# Changes to a minibinder against a DUF1311 protein

The target was the DUF1311 domain-containing protein of Sinirhodobacter populi.

Target sequence: MERLRWPDCPPAPDPVESCLAQIDRACREIAFCELADVIAGSRITALRKALSHCREEERRDTGAGDLDSRTVEAELASLEQTLPLEQAYRADQRDLAIARLTEAQNRLRGGCTAEAEMNETLKSRVRAALTISAAEMVAISRDRAVARVAQIW

Starting binder: MSSKDFKIQLKLYKILEKTFKNARMLWRLREEREENGEEDEEINELIDSAIDSAMSQARIIFKLLEKLQKRIDE

Backbone model:
């Protein structure tokens, strides 16, 4: 089982490890927001296809459908009513996480003056953290968004 | 394509949404504990394990939905 990626910090917070943890948390929040949007979009598409299918079966009077178009229509209407507010909330969360990512990267960049004292593993983690692009994370397709969330967790 | 496949798909989306919400709630709890300086490592590790388990379930459900969607689309 892969652990949540909290840094292993000693009792006193290391400024570098603190920045790396903040970057990791921001990336996870961005990925959550993107995945939530993918899930909602895919579910609406599935409900619309199911509704069209149910109505066609009912028109043909093939009768024995297990799925009632009125039930599907009610679920779709409910989701379409709430989704814009949820999307607006997630957009605000995403913007905040991007700001936190940028802030933590700036602090990490400004704190790397002692880079020669870091071991090669920590240097590699710092370089990777500084190269993260929020724009690339936001531009993920549905399949890529799922893969990125799986990579983080 | 039968109504049963659509019913399964819609149920799986509901389960996925609940699983994902549970993972987010656990993650928020973990963040609050860190902000409050709560350092019980055993509790923190259990919360982390619960998050990992929920996300593993979500990944499996996504794969099921992907396979089911391909079958529906043909």
């Amino acid at each position: 089982m892969e652990r949540l990626r909290w840094p292993d910090c000693p009792p006193a917070p290391d400024p570098v490890e603190s920045c790396l943890a903040q970057i990791d948390r921001a990336c996870r929040e961005i990925a959550f927001c993107e995945l939530a949007d993918v899930i909602a979009g895919s579910r609406i598409t599935a409900l619309r296809k199911a509704l069209s299918h149910c109505r066609e079966e009912e028109r043909r009077d093939t009768g024995a459908g297990d799925l009632d178009s009125r039930t599907v229509e009610a679920e779709l209407a409910s989701l379409e009513q709430t989704l814009p507010l949820e999307q607006a909330y997630r957009a605000d969360q995403r913007d905040l996480a991007i700001a936190r990512l940028t802030e933590a990267q700036n602090r990490l960049r400004g704190g790397c003056t002692a880079e020669a004292e870091m071991n090669e593993t920590l240097k590699s983690r710092v370089r990777a953290a500084l190269t993260i692009s929020a724009a690339e994370m936001v531009a993920i397709s549905r399949d890529r968004a799922v893969a990125r969330v799986a990579q983080i967790w | 394509m039968s109504s049963k496949d659509f019913k399964i798909q819609l149920k799986l989306y509901k389960i996925l949404e609940k699983t994902f919400k549970n993972a987010r709630m656990l993650w928020r709890l973990r963040e609050e504990r860190e902000e409050n300086g709560e350092e019980d490592e055993e509790i923190n590790e259990l919360i982390d394990s619960a998050i990992d388990s929920a996300m593993s379930q979500a990944r499996i459900i996504f794969k099921l939905l992907e396979k089911l969607q391909k079958r529906i689309d043909e």

All structures here were modeled, so every effect on binding is a prediction rather than a measurement.

## p.Phe6Tyr, p.Gln9Tyr, p.Asp52Glu

Our first mutant was inferior by the score, leaving the starting design as the incumbent. On the binder's first helix, Tyr6 still lay against target Lys49, Ala50 and His53, and Tyr9 against target Ala46, so neither found a new partner. On its second helix, position 52 gave up a faint touch on target Trp153.

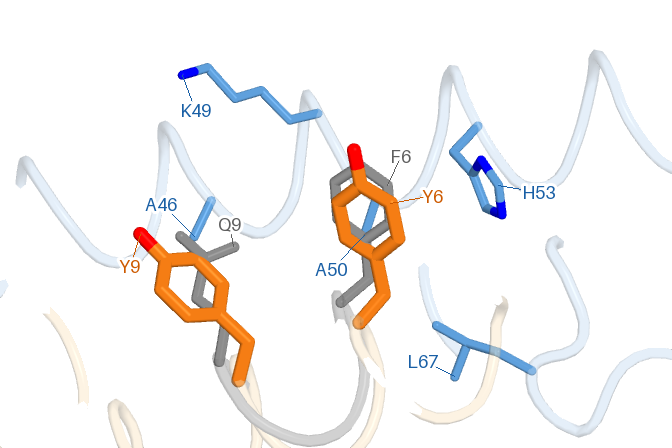
p.Phe6Tyr and p.Gln9Tyr near target Ala46, Lys49, Ala50 and His53, with old side chains gray, new ones orange and target residues blue. Here and below, any dashes link polar atoms that lie close in one sampled model; the text goes by what most predictions agree on, which may be fewer bonds.

## p.Ser3Tyr, p.Lys7Trp, p.Phe20Met

Computed binding went down sharply. Binder positions 3 and 7 lost hydrogen bonds to the target's His53 and Asp66 backbone, respectively. Phe20 had covered target Phe32, Leu35, Ala36 and Ile39, whereas methionine reached only the first two. Both losses, polar and hydrophobic, plausibly mattered.

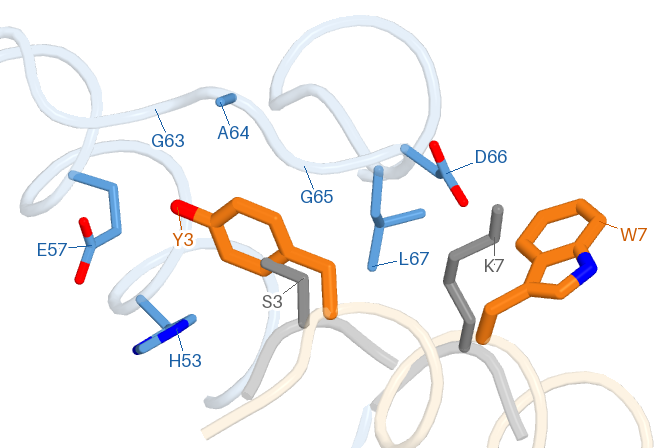
p.Ser3Tyr and p.Lys7Trp beside target His53, Glu57, Asp66 and Leu67.

## p.Arg30Tyr, p.Met55Asn, p.Phe62Ile

This mutant was about level with the incumbent, which stayed. Binder position 30 had no stable partner either way. But Asn55 let go of target Phe32 and Trp153, and Ile62 of target Ile39 and Val146. Perhaps that second-helix packing contributed little.

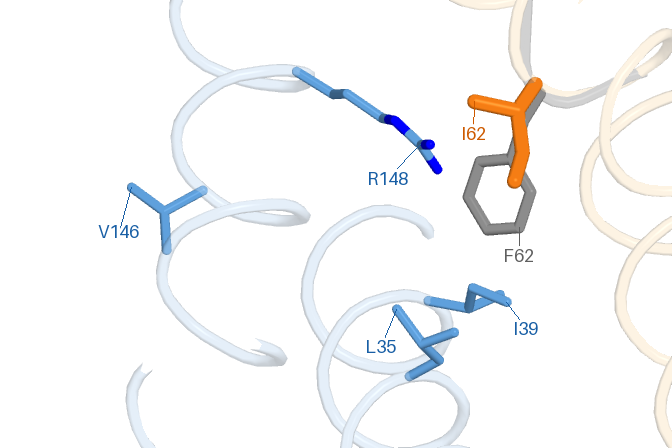
p.Phe62Ile with target Leu35, Ile39, Val146 and Arg148.

## p.Phe20Gln, p.Asp48Ser, p.Asp52Ile, p.Arg59Glu

Computed binding hardly moved, and we kept the incumbent. Notice that binder Gln20, though polar, retained phenylalanine's partners and hydrogen-bonded to the backbone of target Phe32. Coverage may matter more here than aromaticity. Binder Glu59 lost target Ala150, while Ser48 and Ile52 made no lasting contact.

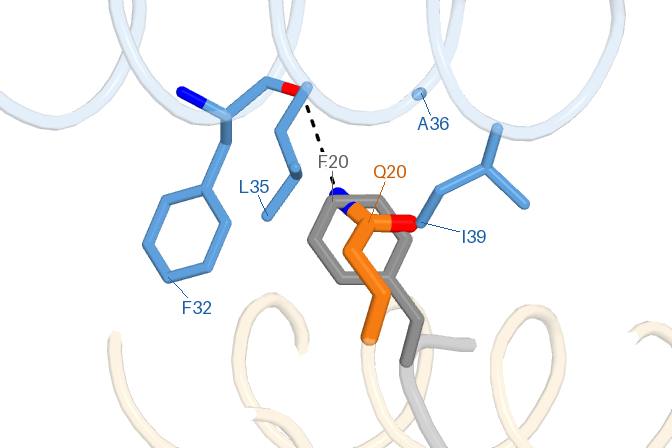
p.Phe20Gln against target Phe32, Leu35, Ala36 and Ile39.

## p.Glu17His, p.Arg30Tyr, p.Gln69Lys, p.Asp73Lys

The result was inferior by the score. Binder Glu17 and Asp73 had formed salt bridges with target Arg43 and Lys49. Both vanished, as did binder Lys14's bridge to target Glu75. Their combined loss may explain the decline, since the new side chains offered no steady contact in return.

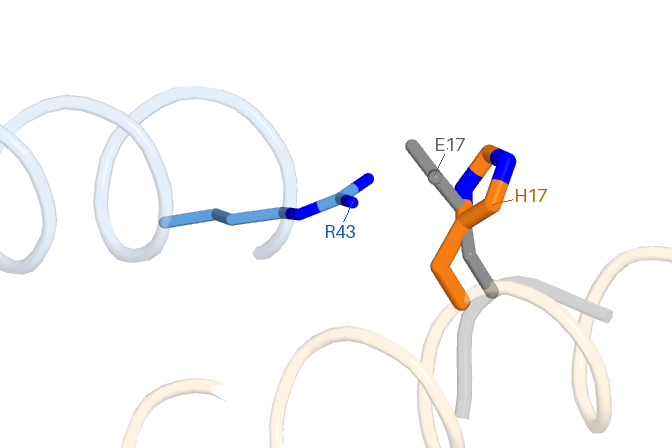
p.Glu17His beside target Arg43.

## p.Tyr13Asn, p.Glu31Asp, p.Glu34Leu, p.Arg59Asn

Down went computed binding, by a large margin, and the binder shifted position. Its Tyr13 had rested across target Ser42, Arg43 and Ala46, which the shorter asparagine only grazed, possibly removing an anchor. Binder Asp31 took over position 34's salt bridge to target Arg25, and Asn59 hydrogen-bonded to target Arg148.

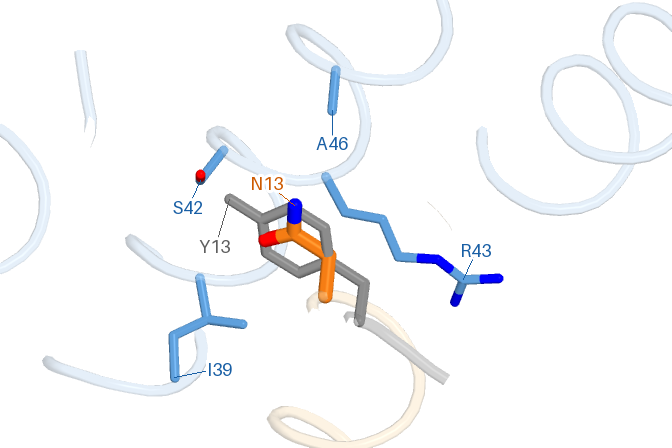
p.Tyr13Asn with target Ile39, Ser42, Arg43 and Ala46.

## p.Leu10Ile, p.Lys14Glu, p.Trp27Phe

The score called this roughly a tie, so nothing was adopted. Binder Ile10 traded target Ala46 for Leu67, and charge reversal at 14 broke the bridge to target Glu75. Binder Phe27 lost target Arg25 and Trp153 but kept Arg28 and Phe32 and added Glu29, so a smaller ring apparently sufficed.

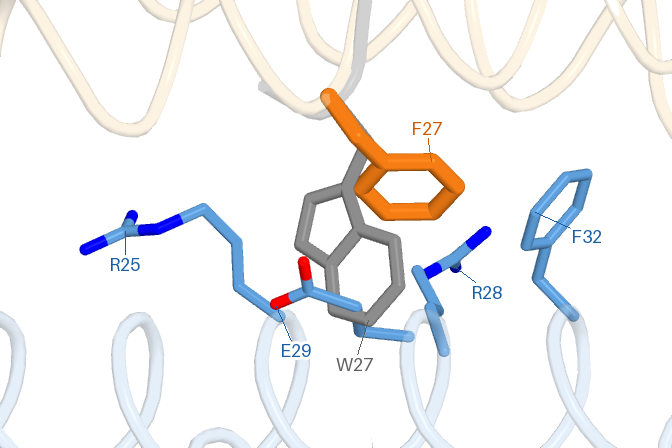
p.Trp27Phe near target Arg25, Arg28, Glu29 and Phe32, with the old binder laid onto the new pose.

## p.Arg30Ala, p.Glu34Arg, p.Ile51Val

This mutant was superior by the score and became the incumbent, carrying all three changes forward. The contacts did not explain why. Binder Ala30 had no regular partner, Arg34 forfeited the salt bridge to target Arg25, and the smaller Val51 only brushed target Trp153.

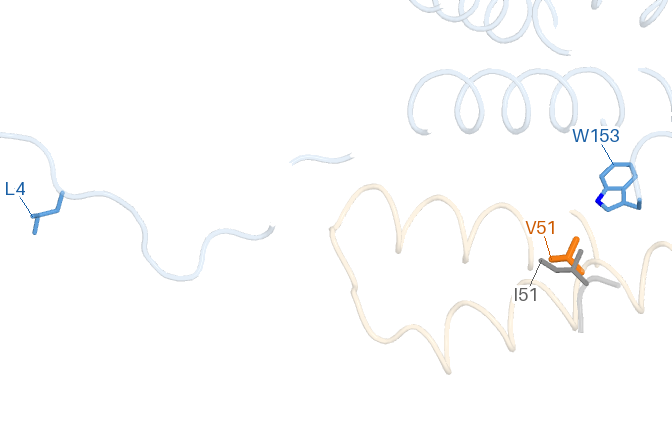
p.Ile51Val with target Leu4 and Trp153.

## p.Phe20Tyr, p.Arg24Tyr, p.Phe62Val

Computed binding held about steady, and the incumbent remained. Binder Tyr20 preserved its packing and hydrogen-bonded to the target's Phe32 backbone. Tyr24 replaced a salt bridge to target Glu29 with a hydrogen bond and packing. Meanwhile, binder Val62 no longer reached target Ile39, so gains and losses may have canceled.

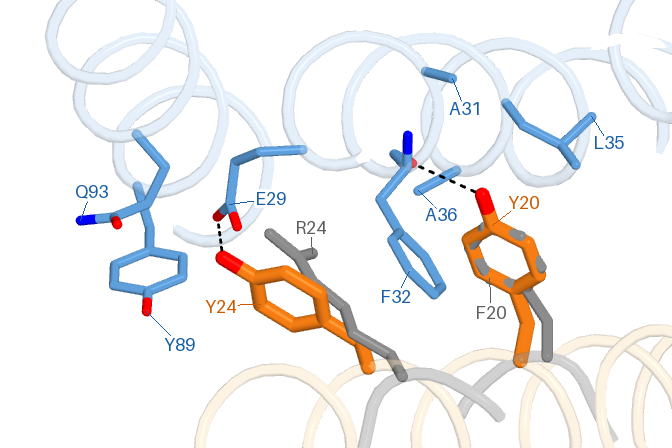
p.Phe20Tyr and p.Arg24Tyr around target Glu29, Phe32, Leu35 and Ala36.

## p.Arg24Tyr, p.Arg28Lys, p.Ala58Val, p.Gln69Glu

Computed binding went up, and these four changes entered the new incumbent. Binder Tyr24 again hydrogen-bonded to target Glu29 and lay against it and Phe32, while Lys28 maintained a salt bridge to that glutamate. On the binder's second helix, Val58 grazed target Leu35, and Glu69 turned a glancing contact with target Arg142 into a salt bridge. The chemistry looked complementary, but no single change could claim the credit.

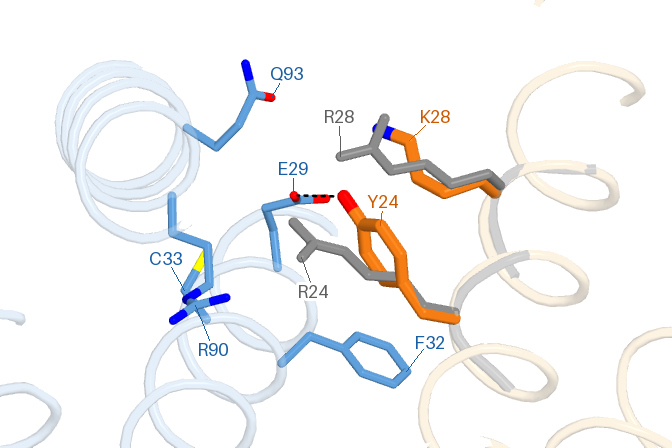
p.Arg24Tyr and p.Arg28Lys near target Glu29 and Phe32.

## p.Glu17Pro, p.Asp52Glu, p.Met55Gln, p.Glu69Met

By the score, this combination was inferior. Binder positions 17 and 69 lost their bridges to target Arg43 and Arg142, and proline, lacking a backbone NH, may have strained the first helix. Binder Gln55 kept target Trp153 but released Phe32 and Val149, while Glu52 found no partner.

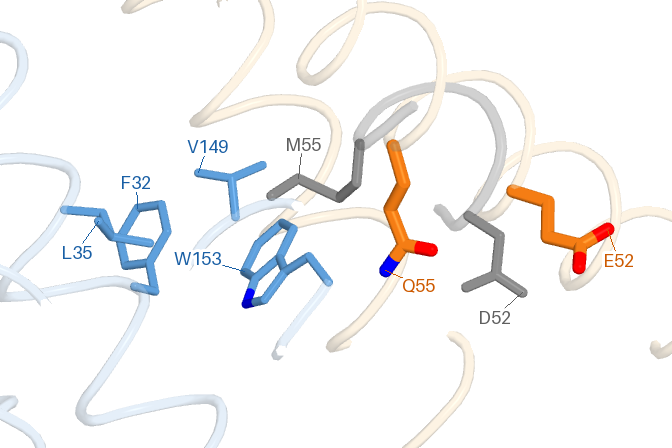
p.Met55Gln and p.Asp52Glu with target Phe32, Leu35, Val149 and Trp153.

## p.Leu16Ile, p.Ala23Leu, p.Glu69Ser

Here computed binding went down. Binder Leu23 gained packing on target Phe32, but Ile16 hardly reached target Ile39, which leucine had contacted well. Ser69, short and uncharged, could not bridge to target Arg142. The losses presumably outweighed the gain.

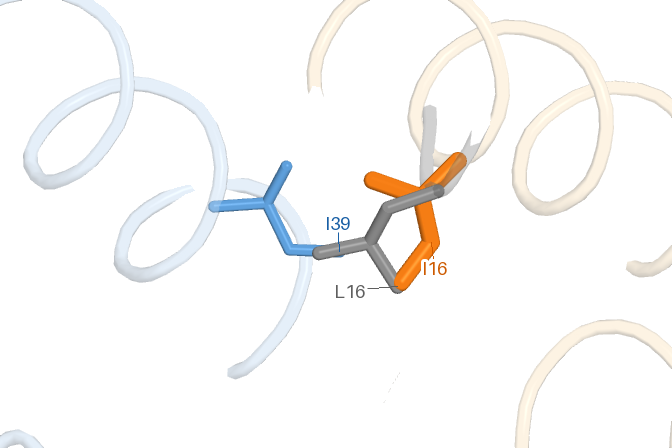
p.Leu16Ile beside target Ile39.

## p.Lys14Arg, p.Leu46Glu, p.Glu69Gln

The score barely separated this mutant from the incumbent, which we retained. Binder Arg14 kept the bridge to target Glu75 but approached the like-charged target Arg43. Binder position 46 stayed out of contact. Gln69 dropped the bridge to target Arg142, suggesting that this pairing was dispensable.

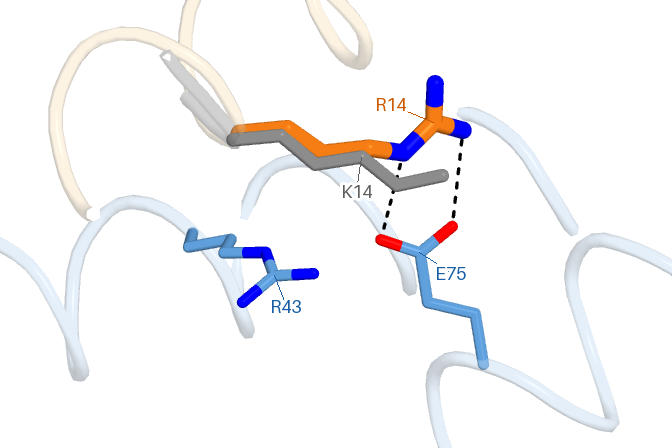
p.Lys14Arg with target Arg43 and Glu75.

## p.Leu16Ile, p.Ala23Lys, p.Asp52Thr

These changes sent computed binding down. This time binder Ile16 did contact target Ile39, while Lys23 had no stable partner and Thr52 only skimmed target Trp153. Elsewhere, binder Trp27 and Met55 both came off target Phe32, a possible cause of the decline.

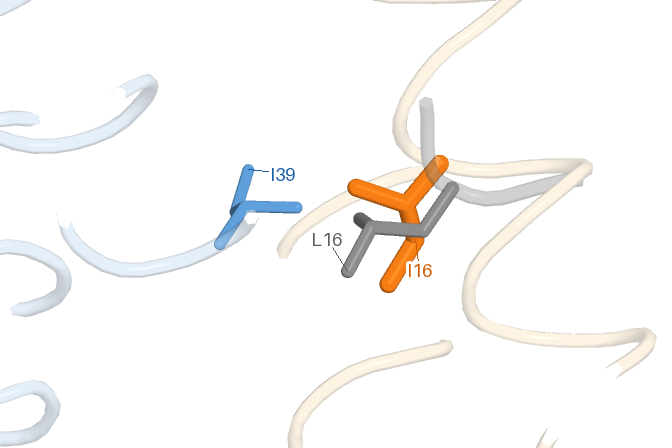
p.Leu16Ile against target Ile39.

## p.Glu17Pro, p.Lys21Arg, p.Lys28Ser, p.Phe62His

We got a mutant inferior by the score. Binder Pro17 and Ser28 lost the bridges to target Arg43 and Glu29, and Arg21 engaged nothing steadily. Binder His62 kept target Val146 but lost Leu35, Ile39 and Arg142. Since smaller residues at 62 had been tolerated, the proline and missing bridges were at least as suspect.

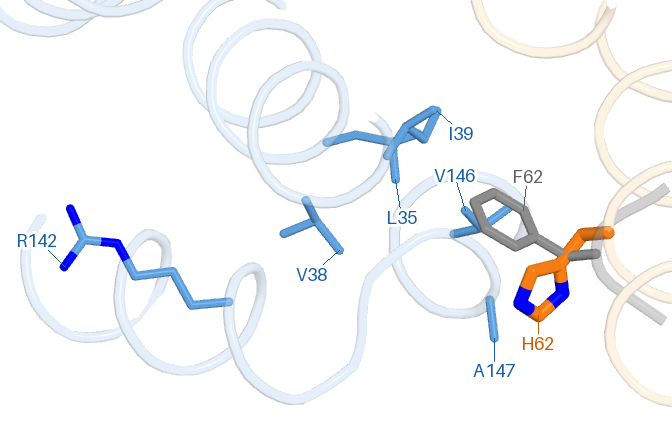
p.Phe62His among target Leu35, Ile39, Arg142 and Val146.

## p.Phe6Pro, p.Leu10Phe, p.Tyr24Phe

This mutant was far inferior by the score. Binder Pro6 lost target Lys49 and may have distorted the helix, as binder Ser3 also lost its hydrogen bond to target His53. The bulkier Phe10 left target Ala46 and extended toward Leu67 and Glu75. Without a hydroxyl, binder Phe24 could not hydrogen-bond to target Glu29.

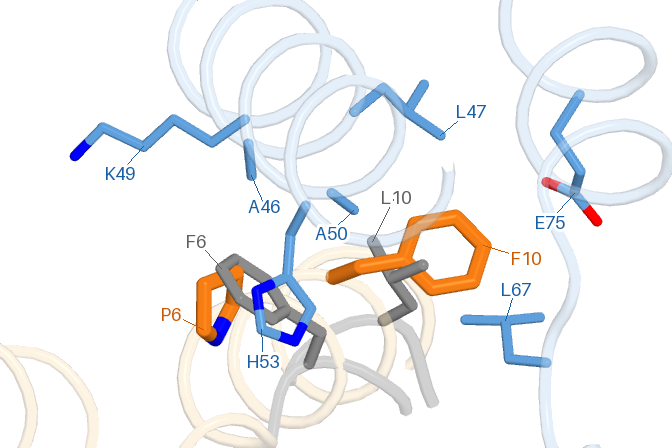
p.Leu10Phe and p.Phe6Pro around target Ala46, Lys49, His53, Leu67 and Glu75.

## p.Met1Glu, p.Trp27Leu, p.Leu65Gln

The computed binding went down. Binder positions 1 and 65 had been marginal contacts at most. Leu27 retained target Glu29 and Phe32 but lost Arg25 and Arg28. Recall that phenylalanine had kept target Arg28, so a broad ring may suit this surface better.

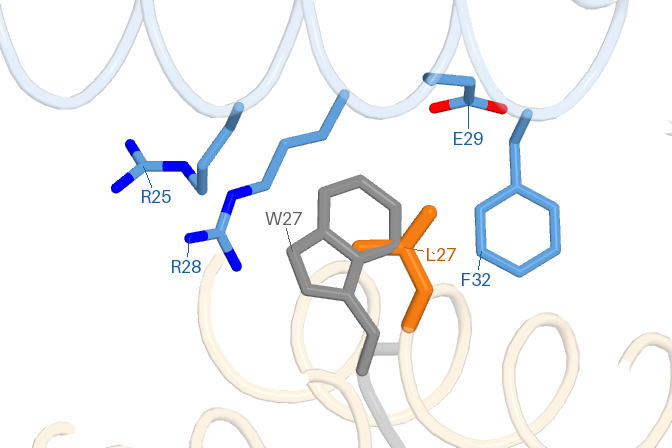
p.Trp27Leu with target Arg25, Arg28, Glu29 and Phe32.

## p.Leu10Ile, p.Leu16Val, p.Phe20Pro, p.Asp52Glu

The score judged this mutant inferior. Binder Pro20 held only target Leu35, probably leaving the hydrophobic patch poorly covered. Ile10 exchanged target Ala46 and Ala50 for Leu67, though isoleucine had been tolerated earlier. Binder Val16 still met target Ile39, and Glu52 remained marginal.

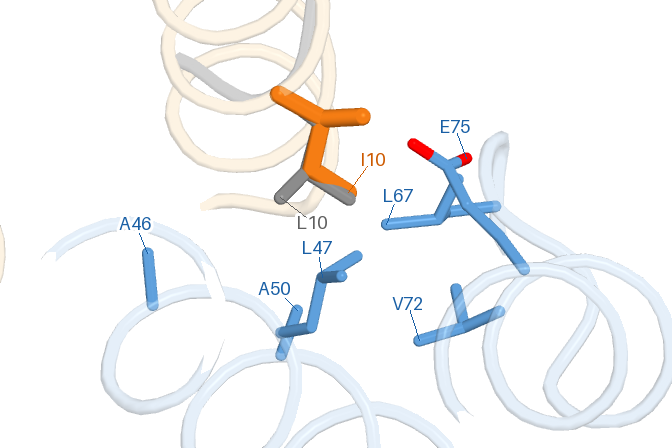
p.Leu10Ile among target Ala46, Leu47, Ala50 and Leu67.

## p.Phe6Tyr, p.Glu17Thr, p.Glu31Ser, p.Glu69Gln

Computed binding was essentially unchanged, and the incumbent stood. Binder Tyr6 preserved phenylalanine's contacts. Yet Thr17, Ser31 and Gln69 gave up salt bridges to target Arg43, Arg25 and Arg142, respectively, so none of those bridges seemed essential.

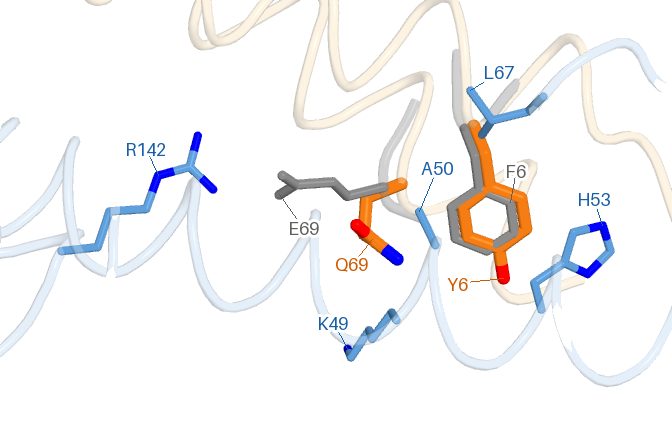
p.Phe6Tyr and p.Glu69Gln with target Lys49, Ala50, His53 and Arg142.

## The resulting design and what the target wants

The best design combined p.Arg24Tyr, p.Arg28Lys, p.Arg30Ala, p.Glu34Arg, p.Ile51Val, p.Ala58Val and p.Gln69Glu. It was far superior to the start by the score, with a confidently predicted interface.

Final binder: MSSKDFKIQLKLYKILEKTFKNAYMLWKLAEERRENGEEDEEINELIDSAVDSAMSQVRIIFKLLEKLEKRIDE

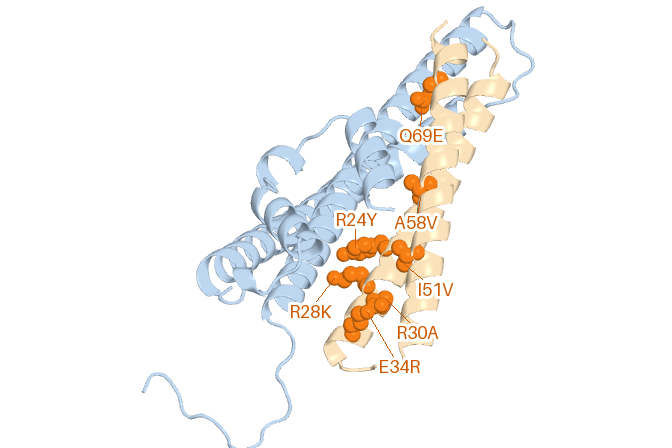
The final complex, with the target pale blue, the binder pale orange and side chains differing from the start as orange spheres.

So what did the predictions favor? Changes always came in groups, so these lessons are inferences. The binder's first helix carried most of the interface, with Phe6 by target His53, Leu10 on target Leu47, Tyr13 across target Ser42, Arg43 and Ala46, and Leu16 on target Ile39. Binder position 20 did best covering target Phe32, Leu35, Ala36 and Ile39, as phenylalanine, tyrosine and glutamine all did. Around target Glu29, the predictions favored a hydrogen-bonding tyrosine at binder position 24, an aromatic ring at 27 and a positive charge at 28.

The binder's second helix added packing through Val51, Met55 and Phe62, and seemed more forgiving. Acidic side chains at binder positions 17, 31, 69 and 73 complemented the target's arginines and Lys49, although each bridge could be lost without a clear predicted cost.

The predictions argued against proline in the first helix, bulky aromatics at binder positions 3, 7 and 10, a short side chain at 13, beta-branching at 16, and anything at 20 that left the target's hydrophobic patch partly uncovered.